User: A lone tryptophan sits on a strand of my target, small ribosomal subunit protein bS6 from Aquificota. How does this 82-residue minibinder meet the surface around it?

Target: MRYYELVFVLKPTLTEEEISSKVESVQSLITSNGGEIYNFEKWGRKELAYPIQNFNSGYYFIINFKTENYELPSKLEYNLRLDEDVIRFLAFKTKPPKKEEVKEETSAEKVEAAE

Starting binder: SREELMDEGRRALIRYFVARTLGAPPEAFLEAAREFFRIPFFRSFSPAERAEIFDDLVEIVENPPQFSPEYIRLLKEAFREQ

A model of the two together, with the target as the first chain:
């Protein structure tokens, strides 16, 4: 089991409907290929450190997923590279959330501390 | 929950770094990396914790074709200057 984070940036010219459709298609690509999404964040419109395709801003999204399909990040990036509305993207390996990683041991420690 | 706050802070810093640097040309990448290592929140971490965050950034930046191979040298340069 590996944990990943996808950061992707959409053109600022997209409508809310176009954004929702694009985000949903990215989420479906992950889940259809053996990924489990456990966090999704909308950061809104952010200024870029430098212009991309003459855009000075973009809509930022974060998806955290876990998978046993270790080719999923590469497939995800391949599809995003072909998408004209996605101006930047990166999928990278992350550490498991500490709550998930420690839940069995932490439960034992919490019970002991409460006594 | 100091540990939980530190973990959330490290993730937020990494996300901020990626958001600022992804797709940047070399000069913009170097300047963004320099700014990142000067952020008061980043500097509030211990030296050992900052080294761990740096190692995480190196692993991310070593992920071609999203980053140029020379970006490792730029990241190291920015980190050494702090």
């Amino acid at each position: 089991m590996r944990y990943y984070e996808l950061v992707f940036v959409l053109k600022p010219t997209l409508t809310e409907e176009e954004i929702s459709s694009k985000v949903e298609s990215v989420q479906s690509l992950i889940t259809s290929n053996g990924g489990e999404i456990y966090n999704f964040e909308k950061w809104g419109r952010k200024e870029l450190a430098y212009p991309i395709q003459n855009f000075n801003s973009g809509y930022y999204f974060i998806i955290n997923f876990k998978t046993e399909n270790y080719e999923l990040p590469s497939k995800l990036e391949y599809n995003l590279r072909l998408d004209e509305d996605v101006i930047r993207f990166l999928a990278f390996k992350t550490k498991p959330p500490k709550k998930e990683e420690v839940k069995e041991e932490t439960s034992a420690e919490k019970v002991e501390a409460a006594e | 929950s100091r540990e939980e706050l530190m973990d959330e802070g490290r993730r937020a810093l990494i996300r901020y770094f990626v958001a600022r640097t992804l797709g940047a040309p070399p000069e913009a990448f170097l300047e963004a990396a320099r700014e990142f290592f000067r952020i008061p929140f980043f500097r509030s971490f211990s030296p050992a914790e900052r080294a761990e965050i740096f190692d995480d950034l190196v692993e991310i930046v070593e992920n071609p074709p999203q980053f140029s191979p020379e970006y490792i040298r730029l990241l190291k340069e920015a980190f050494r200057e702090q």

Advisor: All structures and binding outcomes here are computed predictions, not measurements. The binder's first helix lies across the target's strands. Its Arg15 rests against that tryptophan, Trp43, and forms salt bridges with target Glu5 and Glu41, while its Val18 meets a hydrophobic patch of target Val7, Leu90 and Phe92. The following binder loop hydrogen-bonds to target Tyr50.

User: With that as the template, what about leucine 22 to methionine plus alanine 32 to leucine?

Advisor: Binder Leu22, in that loop, touches target Arg88, Phe89 and Leu90, and its backbone bonds to Tyr50. Ala32, in binder helix 2, has no steady contact. The mutant ranks higher and becomes the template. Met22 loses the backbone bond but also reaches target Val7, and Leu32 meets target Ala49. Either added hydrophobic contact could explain the gain.

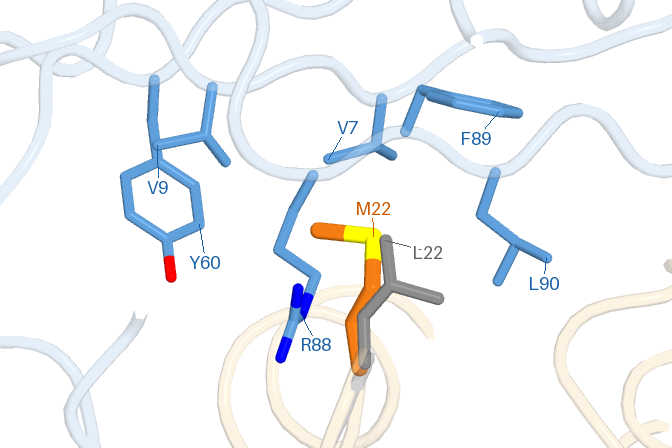
Leucine 22 to methionine, with the old side chain gray, the new one orange, and target residues including Val7, Arg88 and Leu90 blue. In every panel, a dashed line is a polar contact in that particular model; a bond that most other predictions lack is treated as absent in the text.

User: Aspartate 7 to asparagine, with phenylalanine 67 to tryptophan?

Advisor: Asp7, in binder helix 1, forms a salt bridge with target Lys98, and binder loop residue Phe67 leans on target Leu90. This pair is expected to hurt, so the template stays. Asn7 has no lasting partner, while Trp67 still touches Leu90. Losing the charge pair may be the cost, even though binder Met22 regains its backbone bond.

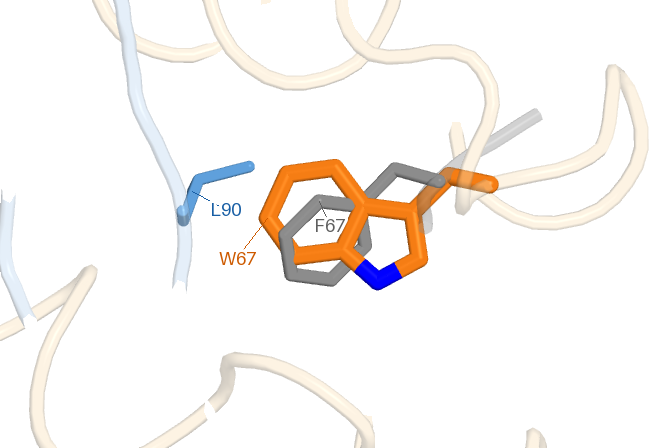
Phenylalanine 67 to tryptophan, beside target Leu90.

User: What about aspartate 7 to proline and valine 18 to proline?

Advisor: Both sit in binder helix 1, where Asp7 pairs with target Lys98 and Val18 covers the hydrophobic patch. The calculation strongly disfavors this mutant and cannot place it reliably. Proline lacks the backbone hydrogen that helical bonding needs, so these mutations probably distort the main binding helix.

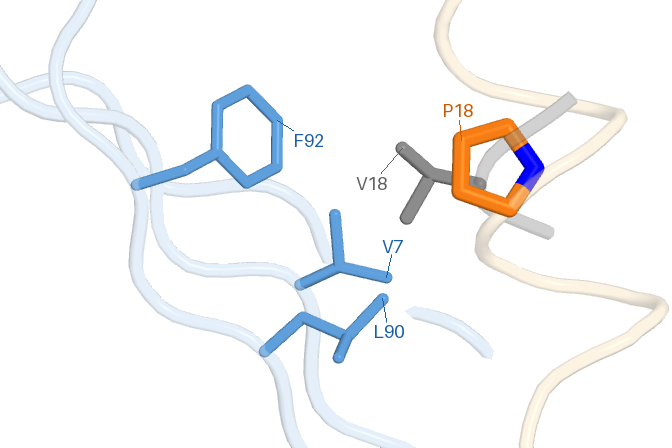
Valine 18 to proline, with target Val7, Leu90 and Phe92.

User: And valine 18 to alanine with glutamine 66 to isoleucine?

Advisor: Binder Val18 covers that same patch, and Gln66, in a binder loop, hydrogen-bonds to the backbone of target Phe89. The mutant ranks far lower, with no dependable binding arrangement. Alanine may leave a hollow, and isoleucine's side chain cannot hydrogen-bond, but the two effects cannot be separated.

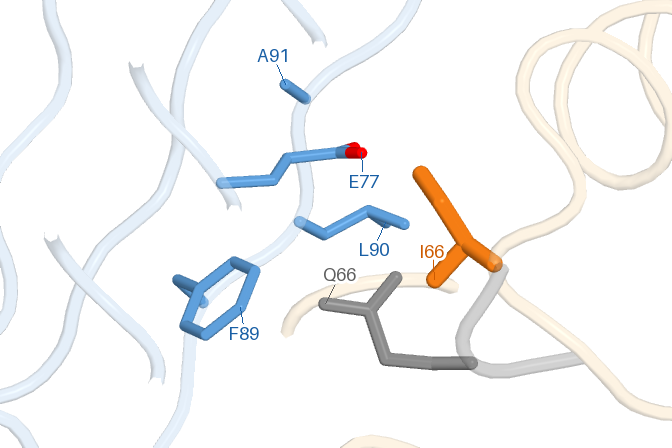
Glutamine 66 to isoleucine, near target Glu77, Phe89 and Leu90.

User: What does serine 68 to phenylalanine do?

Advisor: Ser68 is a binder loop residue without a regular target partner. The mutant is expected to be a much stronger binder and becomes the template. Phe68 makes no steady contact either, but helix 1 contacts change: binder Glu4 meets target Lys99, binder Arg11 meets target Pro97, and binder Asp7 trades its salt bridge for a bond to the backbone of target Lys98. Binder Ala19 loses its hydrogen bond to target Tyr60. The benefit seems indirect, and its cause is unclear.

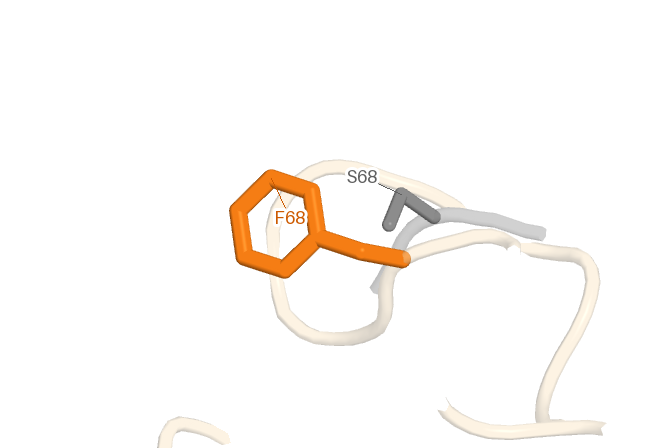
Serine 68 to phenylalanine, with no target residue near enough to draw.

User: Aspartate 56 to glutamate, together with glutamate 77 to glutamine?

Advisor: Asp56, in binder helix 4, forms a salt bridge with target Lys95, while the binder's Glu77, in helix 5, has no stable contact. The ranking hardly moves, and neither mutation is kept. Glu56 only grazes Lys95 and Gln77 gains nothing, suggesting that this bridge contributes little.

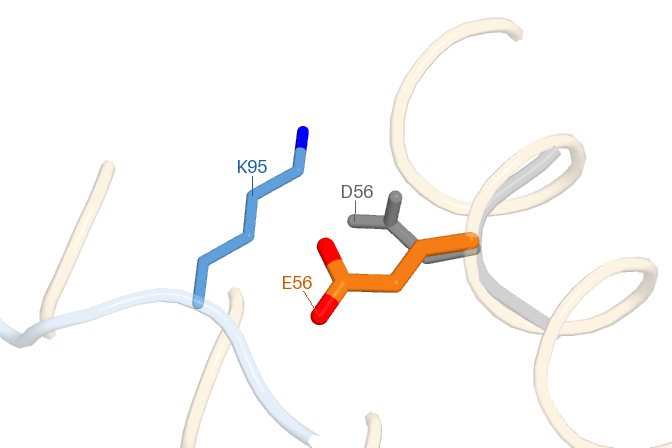
Aspartate 56 to glutamate, beside target Lys95.

User: How about leucine 30 to arginine?

Advisor: Leu30, in binder helix 2, does not engage the target. The calculation has no real preference, so the template stands. Arg30 finds no partner either, which probably explains why the charge is tolerated.

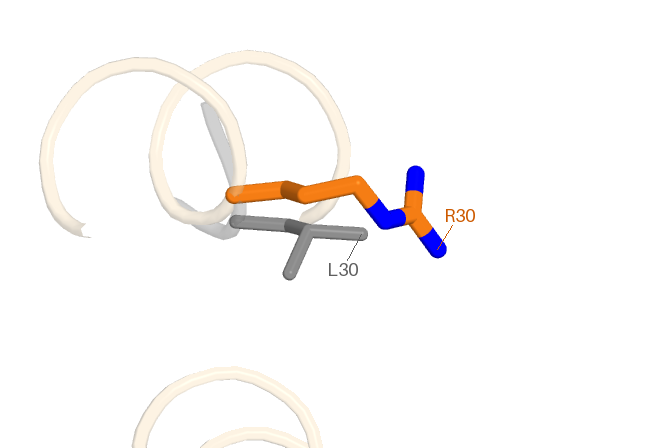
Leucine 30 to arginine, with no target residue within drawing range.

User: Alanine 24 to valine?

Advisor: Binder loop residue Ala24 lies against target Tyr50 and bonds to it through the backbone. This mutant ranks about level and is not adopted. Val24 still touches Tyr50, but the backbone bonds from binder positions 22 and 24 disappear, while binder Arg20 picks up target Ala49. The changes may roughly cancel.

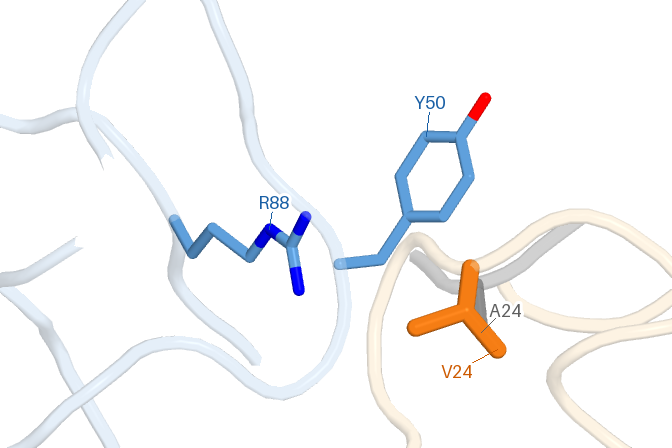
Alanine 24 to valine, with target Tyr50 and Arg88.

User: What happens with arginine 11 to valine and isoleucine 60 to phenylalanine?

Advisor: Arg11, in binder helix 1, touches target Pro97, and Ile60, in binder helix 4, touches target Phe92. The mutant is expected to be a much weaker binder, and its placement is uncertain. Valine shortens the reach and suits helices poorly, while phenylalanine might crowd Phe92. Either could be responsible.

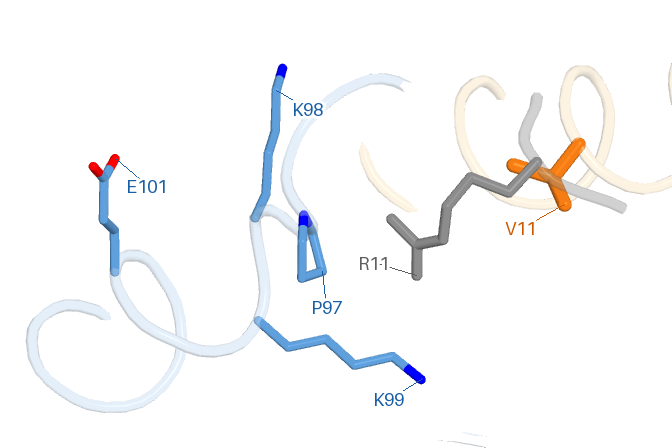
Arginine 11 to valine, near target Pro97, Lys98, Lys99 and Glu101.

User: Arginine 15 to asparagine, plus tyrosine 16 to lysine?

Advisor: In the template's first helix, Arg15 rests on target Trp43 and Ile62, pairs with Glu5, Glu41 and Glu101, and hydrogen-bonds to Asn64 and Ser107. Binder Tyr16 meets Ala108, Val111 and Glu112 in the target's terminal helix. These mutations are expected to hurt badly, and no trustworthy complex emerges. Asparagine is presumably too short and neutral for that network, and lysine lacks tyrosine's ring, though their shares of the loss are unknown.

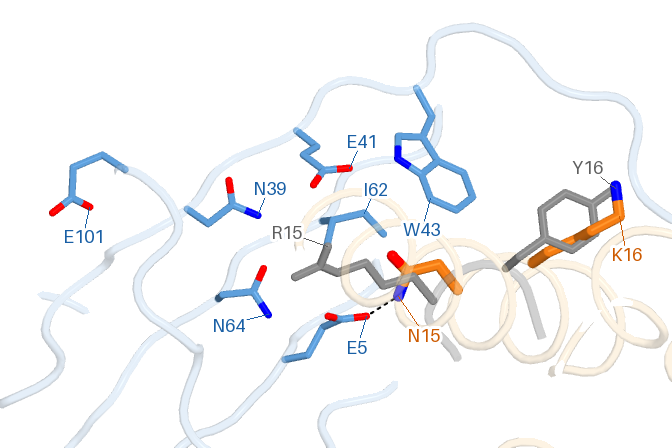
Arginine 15 to asparagine and tyrosine 16 to lysine, with target residues including Glu5, Glu41 and Trp43.

User: What of glutamate 31 to arginine and proline 64 to serine?

Advisor: Neither Glu31, in binder helix 2, nor Pro64, in a binder loop, holds a steady contact. The calculation favors the mutant, making it the template. Arg31 hydrogen-bonds to the backbone of target Ala49 and Ser64 settles against target Leu90, although binder Glu3 leaves target Lys98. Either new contact may help secure the edges of the interface.

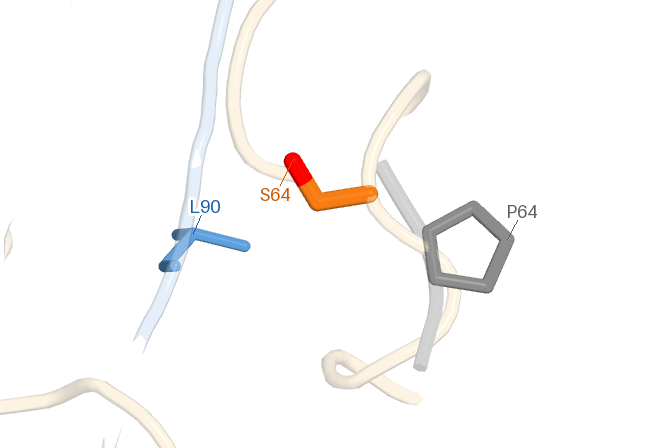
Proline 64 to serine, beside target Leu90.

User: Arginine 10 to lysine?

Advisor: Arg10, in binder helix 1, sits near target Lys95, another positive charge. The mutant ranks lower, so arginine stays. Lys10 has no consistent contact, and binder Asp7, Arg15 and Tyr16 lose polar links to target Lys98, Glu101 and Glu112, respectively. Arginine may support those links indirectly, but its own contacts do not show how.

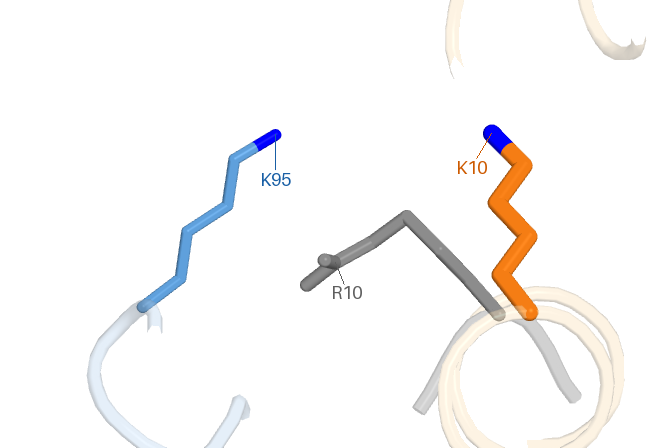
Arginine 10 to lysine, beside target Lys95.

User: And serine 64 to leucine?

Advisor: Binder Ser64 touches target Leu90. Leucine here is expected to give a weaker binder and is not kept. It reaches both Leu90 and Phe92 on the target, but binder Val18 loses target Val7 and Leu90, and binder Pro40 loses target Glu115. Extra bulk at the edge may lift the central helix off its patch.

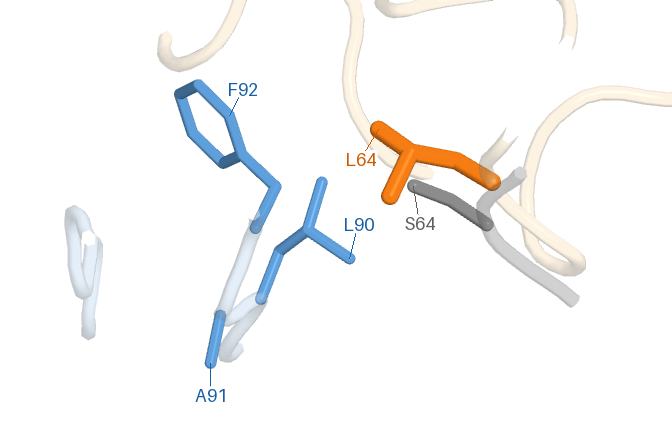
Serine 64 to leucine, with target Leu90, Ala91 and Phe92.

User: How about methionine 22 back to leucine, with phenylalanine 41 to glutamate?

Advisor: Binder Met22 touches target Val7, Arg88, Phe89 and Leu90. Phe41, in binder helix 3, lies against target Lys110, Val111 and Ala114. The pair is heavily disfavored by the calculation. Leu22 misses Val7 and the backbone bond to target Tyr50, Glu41 makes no lasting contact, and binder Ala12 and Leu13 lose target Ser107 and Val111, despite new hydrogen bonds elsewhere. A charge at position 41 plausibly loosens the target's terminal helix, though Leu22 may contribute to the loss.

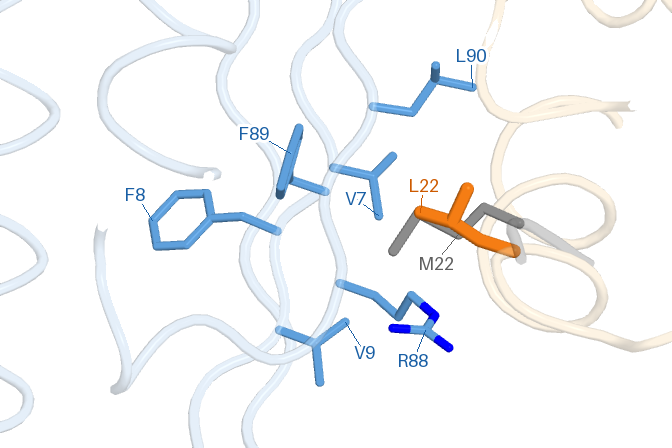
Methionine 22 to leucine, near target Val7, Arg88, Phe89 and Leu90.

User: Glutamate 4 to arginine, along with arginine 15 to methionine?

Advisor: Glu4, early in binder helix 1, touches target Lys99, and binder Arg15 holds the network around target Trp43. This mutant ranks much lower, and the binder shifts position. Arg4 has no steady partner. Met15 still touches target Glu5, Trp43 and Ile62 but makes none of the polar links, while binder Arg11 takes over target Glu5 and Glu41. Either change in charge could be at fault.

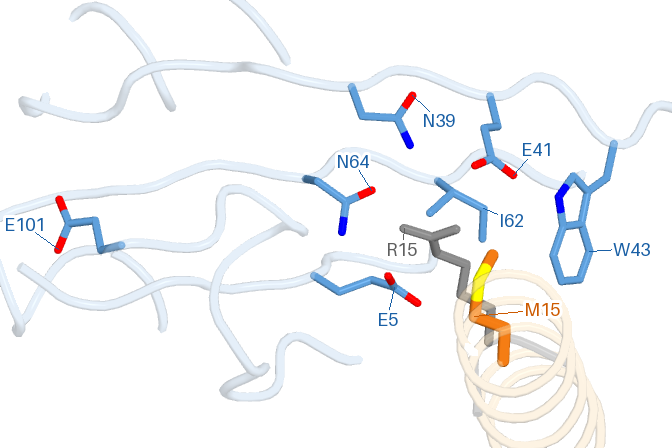
Arginine 15 to methionine, with target Glu5, Glu41, Trp43 and Ile62.

User: What about glutamate 4 to arginine alone?

Advisor: This again replaces the binder residue touching target Lys99. By itself, the mutation is expected to hurt greatly. Arg4 loses that contact, and binder Asp7, Arg11 and Arg15 lose links to target Lys98, Pro97 and Asn64, respectively. Repulsion from this lysine-rich loop is a likely cause. The previous loss therefore cannot be pinned on Met15.

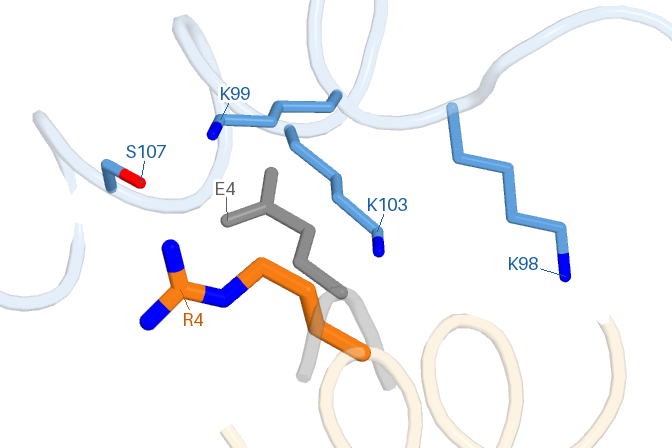
Glutamate 4 to arginine, near target Lys98, Lys99 and Lys103.

User: Arginine 11 to histidine?

Advisor: In the current template, Arg11 rests on target Pro97 and forms a salt bridge with Glu101. The mutant ranks far below the template. His11 has no persistent contact, binder Arg15 also loses target Glu101, and binder Pro40 and Phe41 lose target Glu115 and Ala114. Shorter and mostly neutral, histidine probably cannot hold the target's tail in place.

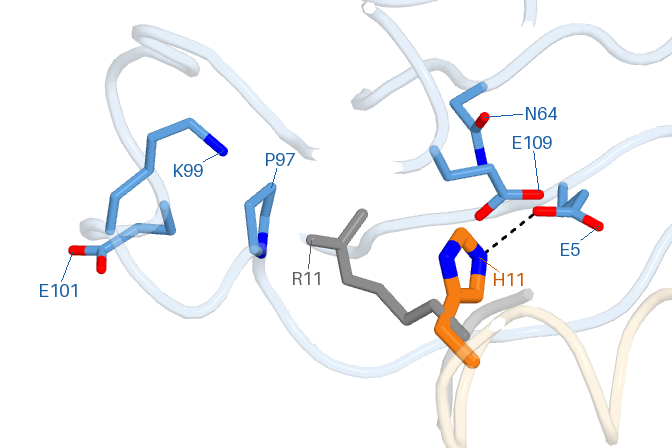
Arginine 11 to histidine, with target residues including Pro97, Lys99 and Glu101.

User: Which design comes out best overall?

Advisor: The best carries leucine 22 to methionine, glutamate 31 to arginine, alanine 32 to leucine, proline 64 to serine and serine 68 to phenylalanine. It is expected to be a much stronger binder than the starting design, and its interface is predicted with confidence.

Final binder: SREELMDEGRRALIRYFVARTMGAPPEAFLRLAREFFRIPFFRSFSPAERAEIFDDLVEIVENSPQFFPEYIRLLKEAFREQ

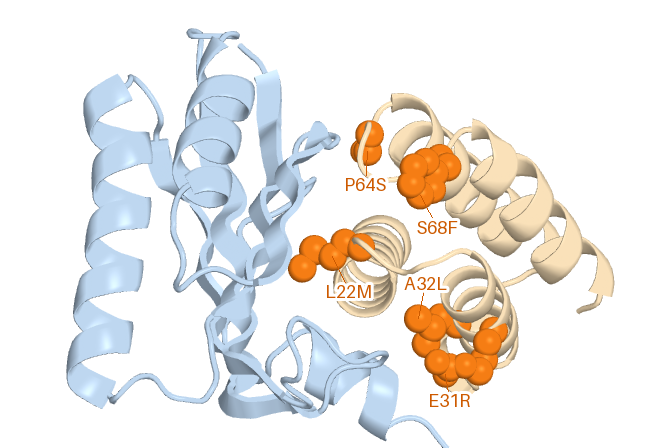
The whole final complex, with the target pale blue, the binder pale orange and side chains that differ from the start as orange spheres.

User: So what does this target want from a binder?

Advisor: The predictions favor an intact first helix carrying most of the interface. That means long, positive side chains at binder positions 11 and 15 for the target's glutamates, acidic ones at 4 and 7 beside its lysine-rich loop, and arginine at 10. They also favor hydrophobic cover, with binder Val18, Met22 and Ile60 on the target's strands and aromatic binder Tyr16 and Phe41 on its terminal helix.

Around the edges, the favored design puts Arg31 and Leu32 by target Ala49, keeps its own position 64 small, and includes Phe68, whose benefit appears indirect. Single mutations support the choices at binder positions 4, 10, 11, 64 and 68; the rest depend on paired mutations and contacts.

The calculation disfavors arginine at binder position 4, lysine at 10, histidine at 11 and leucine at 64. It also disfavors mutants that put prolines in helix 1, shrink Val18, remove the charge at 15 or add one at 41.